User: How can a small helical binder grip a site that mixes exposed hydrophobic side chains with polar loops and charged residues? The target is an Immunity protein 35 domain-containing protein from Burkholderiales.

Target sequence: MTTQHTADEAVQAYLRRLEQAMDNFGSALPVNANRPPHQLAITSIDEHDFGWVYFYDSAEYVKTGDFLHSLAGNAPVIVDRTTCKLYSCGTAHPVEYYVEEFRKGVRRPL

Starting 81-residue minibinder: MLTYLEIFKKLFSEFLQYVDDPDFIDLLEEIEKEFAKRNPDEEKLVELIEEFKEKTSDSPIANAFVNALFQLLQFVKAKKN

Here is the predicted structure of the unmutated complex.
């Protein structure tokens, strides 16, 4: 059984990998040579019987409210309390749609 | 100056560190072949990248990669003009 502390650690590790991927993809393009590294921060956590839903955005957007730093297509992360596996929500539907897909067992883990 | 193909190869190599699904590999190789042409077809590239995006729409890492591909496409467009 996963604690919220363990869920936090798993989500933070995932966010660090996502930051690295975003930075690595950006660095291939010369126009991005002077861009600062991406920083992602958890903005809220909803608890459910199955586990948690974590919301996140860029740390700079959280501090300033500047939409230039906001992530396109926020994709919350579901954490399964039983397994500590992470599942991404998509961006085409409200989060409730992806939670229902998770409950039905049709989403693949990250 | 890096070529479109050299930039695409760096992006592709980097993406493969996160995903190795063969269904994605074939489509990315098709995109690579188009970038390798002397005059890449912008409309064909848009179609291929959008097809890839549809296959990966539930993946934030794939979305970041797609955004980088569209930035690369802007270089193709700018060079022709």
């Amino acid at each position: 059984m996963t604690t919220q502390h363990t869920a936090d650690e798993a989500v933070q590790a995932y966010l660090r990998r996502l930051e690295q991927a975003m930075d690595n993809f950006g660095s291939a393009l010369p126009v991005n040579a002077n861009r600062p590294p991406h920083q992602l921060a958890i903005t809220s956590i909803d608890e459910h019987d199955f586990g948690w839903v974590y919301f996140y955005d860029s740390a700079e957007y959280v501090k300033t409210g500047d939409f230039l730093h906001s992530l396109a297509g926020n994709a919350p992360v579901i954490v399964d309390r039983t397994t500590c596996k992470l599942y991404s929500c998509g961006t085409a539907h409200p989060v409730e749609y992806y939670v229902e897909e998770f409950r039905k067992g049709v989403r693949r883990p990250l | 100056m890096l070529t479109y193909l050299e930039i695409f190869k760096k992006l592709f190599s980097e993406f493969l560190q996160y995903v190795d699904d063969p269904d994605f590999i074939d489509l990315l190789e098709e995109i690579e072949k188009e970038f390798a042409k002397r005059n890449p077809d912008e409309e064909k590239l848009v179609e291929l990248i959008e097809e890839f995006k549809e296959k990966t729409s539930d993946s934030p890492i794939a979305n970041a990669f797609v955004n980088a591909l569209f930035q690369l496409l802007q270089f193709v467009k700018a060079k022709k003009n």

Reply: It has to cover the hydrophobic surface without stranding polar groups, while keeping its own fold. Initially, binder helices 1 and 4 lie against the target stretch from L18 to N32, surrounding F25 and L29. All structures here are modelled, and every effect on binding is computed from them rather than measured.

User: The first mutant has I to K at position 7 and F to W at position 65. What happens?

Reply: Binder I7 rests on target L29, and binder F65 on target F25. The pair is predicted to be harmful, and no reliable binding arrangement emerges. A charge beside leucine or an oversized ring could each disturb the packing, but their effects cannot be separated. The starting design remains the parent sequence, the best so far and the basis for the next mutant.

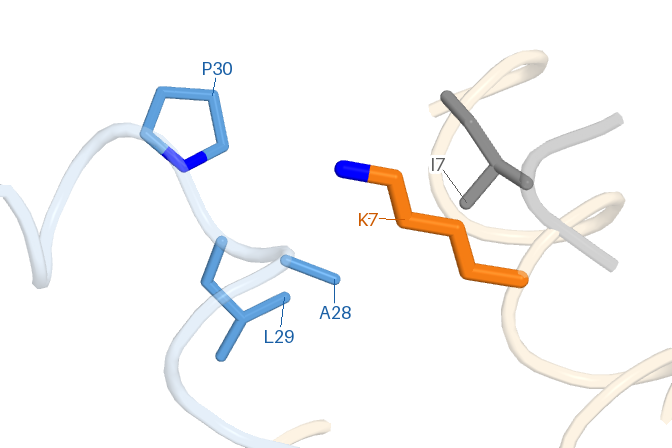
I to K at position 7 near target A28, L29 and P30, with the old side chain gray, the new one orange and target residues blue. Only one of the repeated predictions is pictured each time, with dashes for its possible hydrogen bonds; the text counts only contacts that most of the models share.

User: What about I to E at position 61 with F to Y at position 70?

Reply: Binder I61 packs against target A21 and F25, while F70 has no consistent target contact. Predicted affinity rises, and both replacements are kept. The binder shifts: its E61 only grazes A21 and F25, Y70 meets target A72 and G73, and E50 hydrogen-bonds to target T91. Engaging these loops may outweigh the lost hydrophobic contact, though neither replacement can take the credit alone.

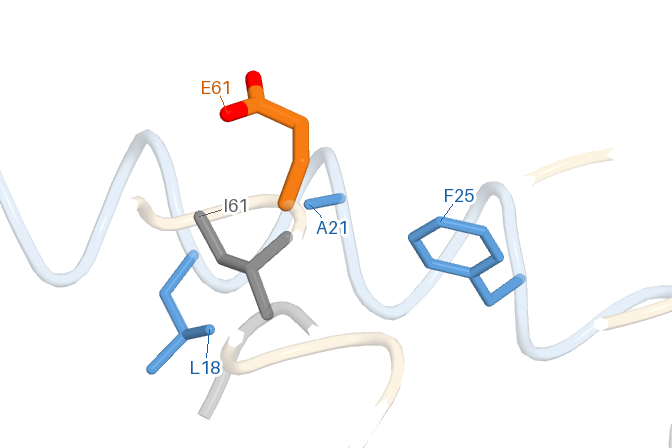
I to E at position 61, with target L18, A21 and F25.

User: And L to V at position 11 with E to Y at position 54?

Reply: Binder L11 lies on target F25 and A28. Binder E54 forms a salt bridge with target R107 and a backbone hydrogen bond to R108, but sits near the like-charged E101. The mutant ranks about the same, so the parent sequence stays. V11 just brushes target A28 and L29, and Y54 packs against R107. Relief from repulsion may offset the lost salt bridge and looser packing.

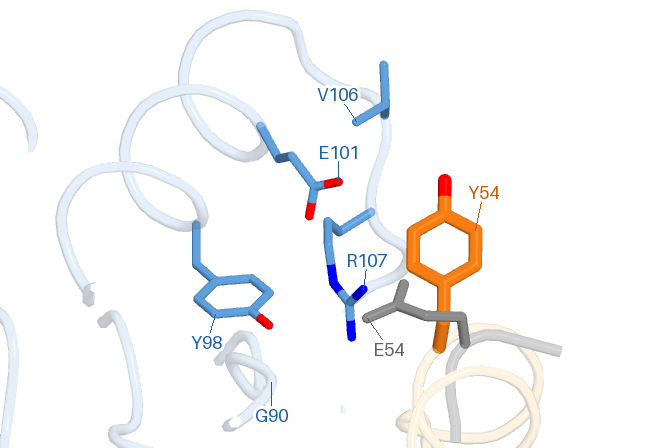
E to Y at position 54, with target G90, Y98, E101, V106 and R107.

User: What does G in place of E at position 14 do?

Reply: Binder E14, in helix 1, leans on target F25. Predicted affinity falls sharply, the model finds no convincing complex, and the replacement is dropped. Glycine removes the whole side chain and makes the backbone flexible, which probably weakens the helix.

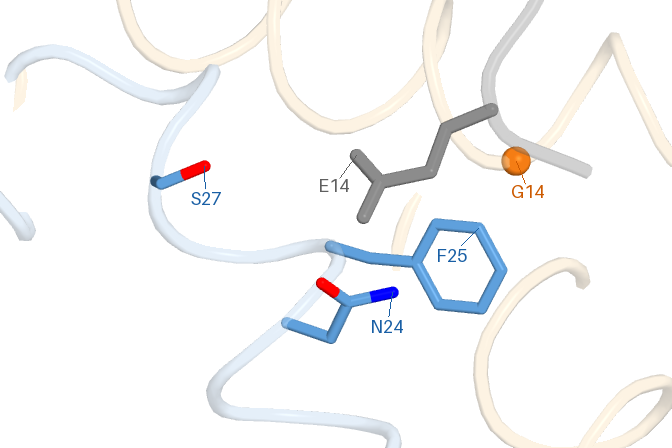
E to G at position 14, laid onto the earlier design's pose, with target N24, F25 and S27.

User: How about L to A at position 72?

Reply: Binder L72, in helix 4, makes only glancing contact with target L29. This mutant ranks far worse, has no dependable pose and is discarded. So little contact cannot explain the loss; the leucine may instead support the binder's own core.

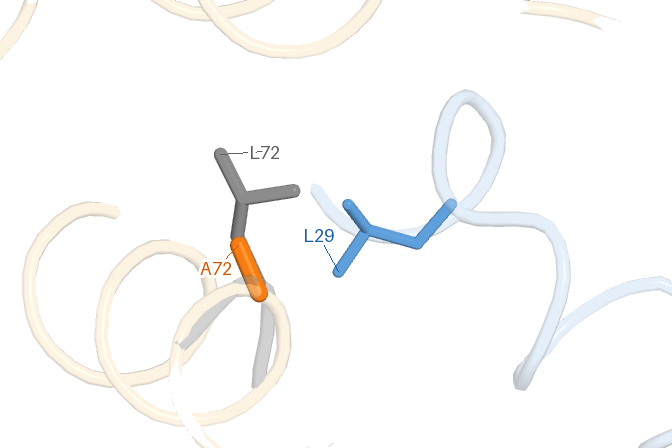
L to A at position 72, with target L29.

User: Suppose we try E to A at position 14.

Reply: Again this removes the glutamate resting on target F25. It is predicted to be harmless, with no gain, and is not adopted. Binder A14 still touches F25. The carboxylate therefore seems dispensable, and glycine's trouble more likely comes from flexibility or from losing even a methyl group.

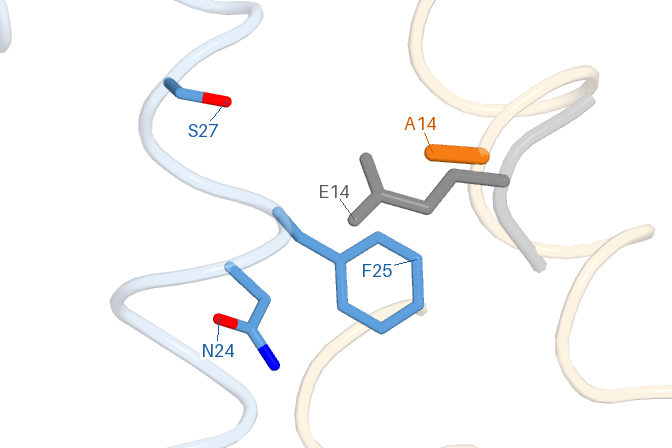
E to A at position 14, with target N24, F25 and S27.

User: What comes of A to I at position 68?

Reply: Binder A68 scarcely reaches target F25 and L29. The replacement is expected to enhance affinity and joins the parent sequence. I68 packs against target M22, F25, G26 and L29, apparently filling a hydrophobic hollow that alanine leaves open. Elsewhere, salt bridges form between binder E61 and target R17, and between binder D58 and target R108.

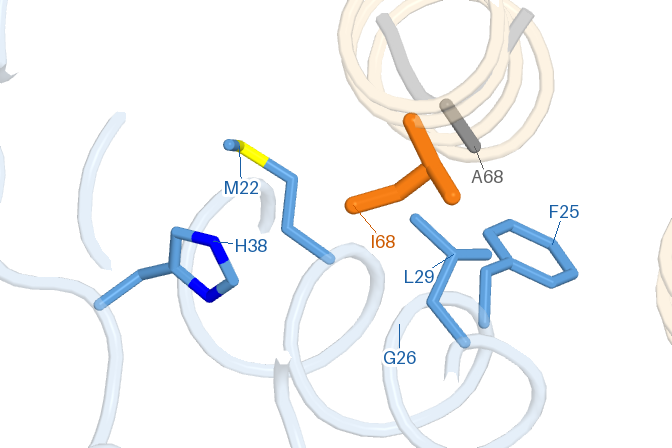
A to I at position 68, with target M22, F25, G26, L29 and H38.

User: And Q to E at position 71?

Reply: Binder Q71 hydrogen-bonds to target N32 and H38. Predicted affinity holds steady, so glutamine stays for now. E71 bonds to the same partners, suggesting that either side chain can supply the oxygen they need.

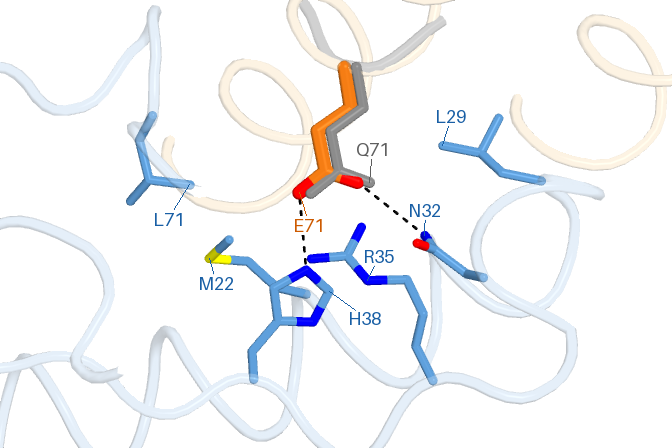
Q to E at position 71, with target M22, L29, N32, R35, H38 and L71.

User: What happens with N to F at position 67?

Reply: Binder N67 sits against target M22 and G73. The mutant ranks level with the parent sequence and is set aside. The ring keeps those neighbors and adds target Y56, L71, A72 and N74, but binder E50 loses contacts with target T91 and A92. The gains and losses may cancel.

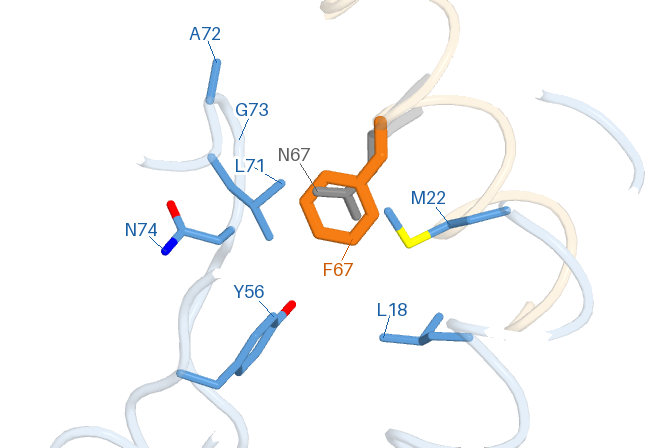
N to F at position 67, with target L18, M22, Y56, L71, A72, G73 and N74.

User: How does E to K at position 14 fare?

Reply: The binder's glutamate still packs on target F25. Reversing the charge is predicted to be helpful, and lysine is carried forward. K14 lies along target F25 and A28 and hydrogen-bonds to S27. It probably combines helix stability with a reach that alanine and glutamate lack.

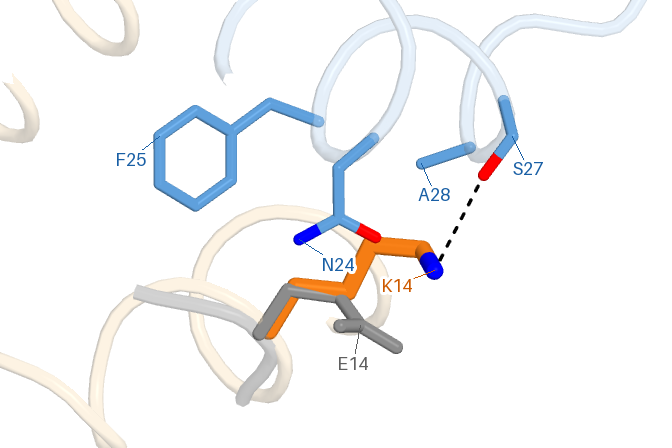
E to K at position 14, with target N24, F25, S27 and A28.

User: What about I to V at position 7 with K to R at position 10?

Reply: Binder I7 covers target L29 and P30, while K10 skims A28. Predicted affinity is essentially unchanged, and neither is kept. V7 retains the isoleucine's partners, and R10 settles against A28. Both replacements preserve the original chemistry, which likely explains the indifference.

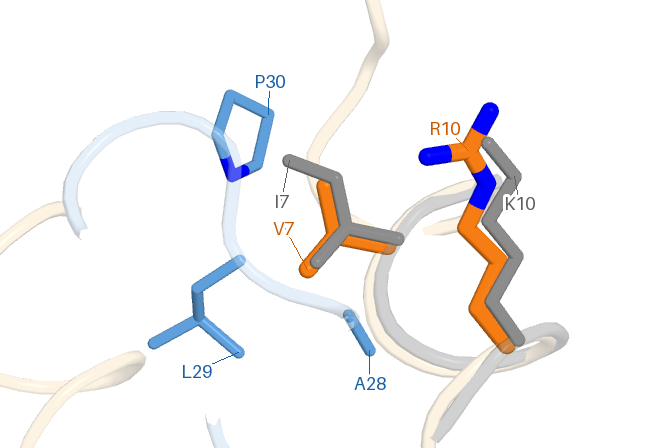
I to V at position 7 and K to R at position 10, with target A28, L29 and P30.

User: And N to Y at position 63?

Reply: Binder N63 hydrogen-bonds to target Y14. The replacement is expected to reduce affinity, so asparagine remains. Y63 packs on target L18 and A75 instead, while binder N67 and Y70 both lose their packing on target G73. The bulky ring may push helix 4 off that loop.

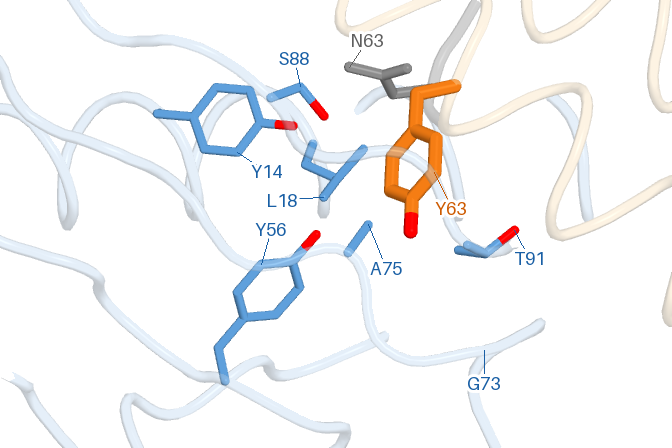
N to Y at position 63, with target Y14, L18, Y56, G73, A75, S88 and T91.

User: What if K to Q at position 53 accompanies Q to E at position 71?

Reply: Binder K53 rests on target G90, and Q71 bonds to target N32 and H38. This mutant ranks better and becomes the parent sequence. Q53 keeps G90 and hydrogen-bonds to target T91 and the G73 backbone, while binder E50 lets go of T91. E71 keeps its bonds and adds a salt bridge with target R35. Since E71 alone is neutral in an earlier background, the amide linking the loops plausibly matters, but it is never tested alone.

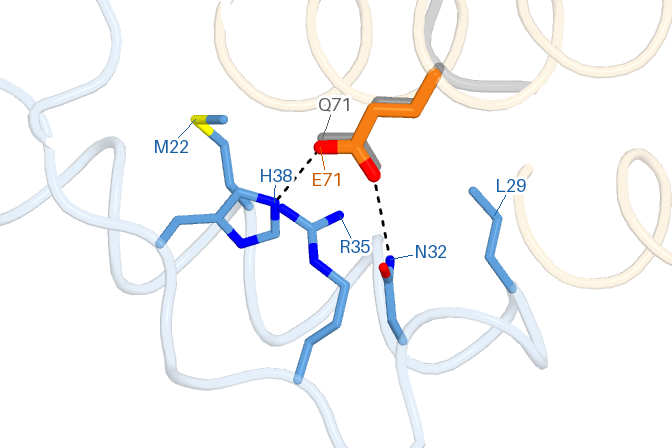
Q to E at position 71, with target M22, L29, N32, R35 and H38.

User: How about K to R at position 14 with Y to L at position 18?

Reply: Binder K14 contacts target F25, S27 and A28; binder Y18 packs on F25 and hydrogen-bonds to N24. Predicted affinity falls, and both are dropped. R14 keeps F25 and S27 and bonds to the N24 backbone, but leaves A28. L18 on the binder still touches F25 but has no hydroxyl for N24. Either loss could be responsible.

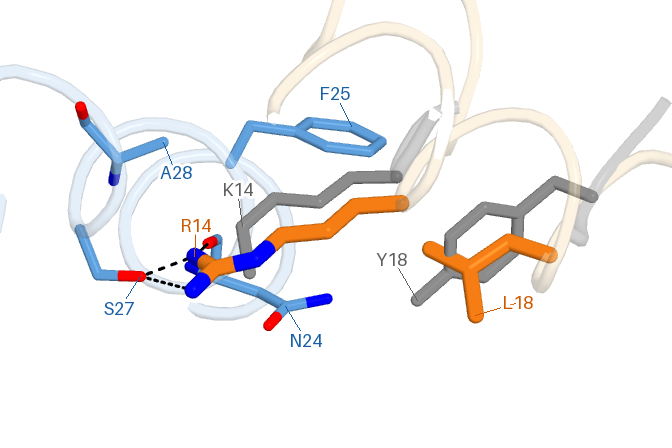
K to R at position 14 and Y to L at position 18, with target N24, F25, S27 and A28.

User: What does N to Q at position 67 do?

Reply: Besides packing on target M22 and G73, binder N67 now hydrogen-bonds to target Y56 and the N74 backbone. The replacement is predicted to be harmless but no better, so the parent sequence stands. Q67 keeps the packing and bonds to the G73 backbone instead. As with phenylalanine, the position appears to accept alternative contacts.

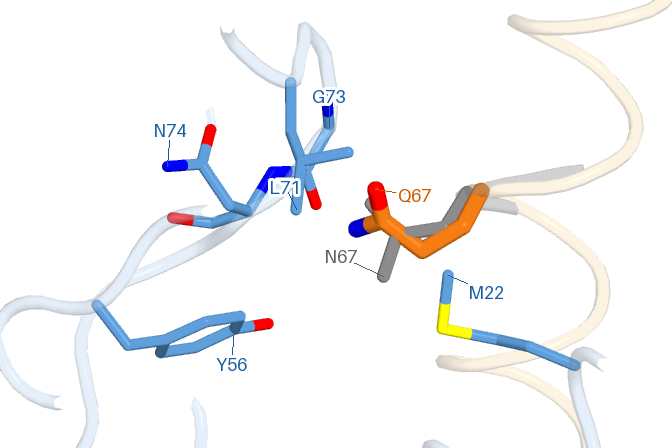
N to Q at position 67, with target M22, Y56, L71, G73 and N74.

User: And Y to N at position 4?

Reply: Binder Y4 has no lasting contact with the target. Predicted affinity rises, and the replacement is kept. N4 makes no steady contact either, and binder N63 loses its bond to target Y14, so the contacts do not explain the gain.

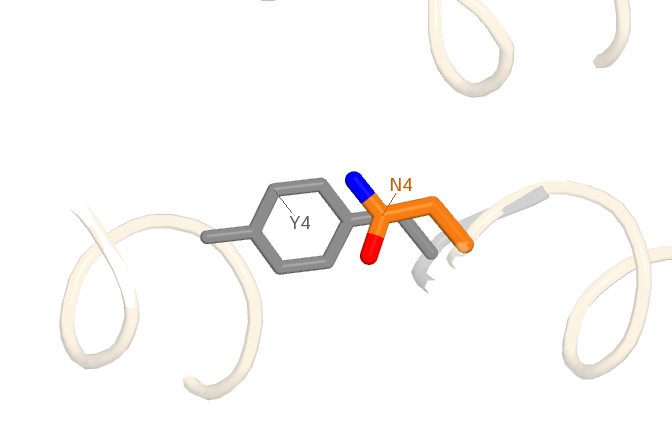
Y to N at position 4, with no target residue close enough to be drawn.

User: Which design comes out best, and what does this target want?

Reply: That last mutant, which ranks far better than the start and has a confidently modelled interface. It carries N4, K14, Q53, E61, I68, Y70 and E71.

Final sequence: MLTNLEIFKKLFSKFLQYVDDPDFIDLLEEIEKEFAKRNPDEEKLVELIEEFQEKTSDSPEANAFVNILYELLQFVKAKKN

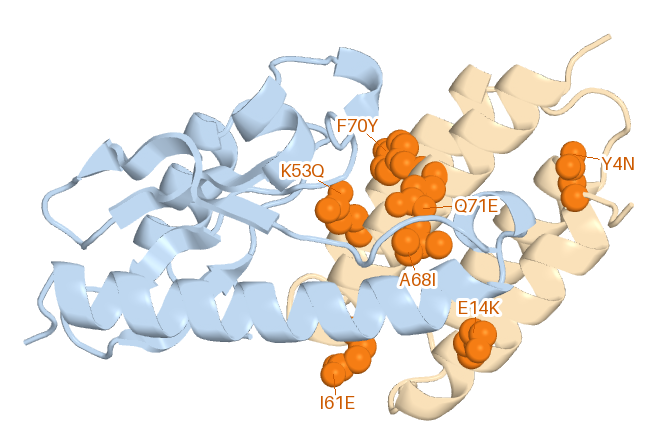
The whole final complex, target pale blue and binder pale orange, with side chains that differ from the start as orange spheres.

The predictions favor a hydrophobic center: binder L11, F15, A64, F65 and I68 around target F25, with I68 large enough to reach M22 and L29, and I7 covering L29 and P30. At its edge, they favor side chains that both pack and hydrogen-bond, with binder K14 reaching target S27 and Y18 reaching N24.

Along the target's loops, the preferred design uses amides at binder positions 53, 63 and 67, tyrosine at 70, and a hydrogen-bond acceptor at 71. Acidic binder residues E54, D58 and E61 meet target R107, R108 and R17, respectively.

The predictions argue against glycine at binder position 14, alanine at 72 and tyrosine at 63, and against pairing K7 with W65 or R14 with L18. Extra contact, as with binder F67, does not by itself raise predicted affinity.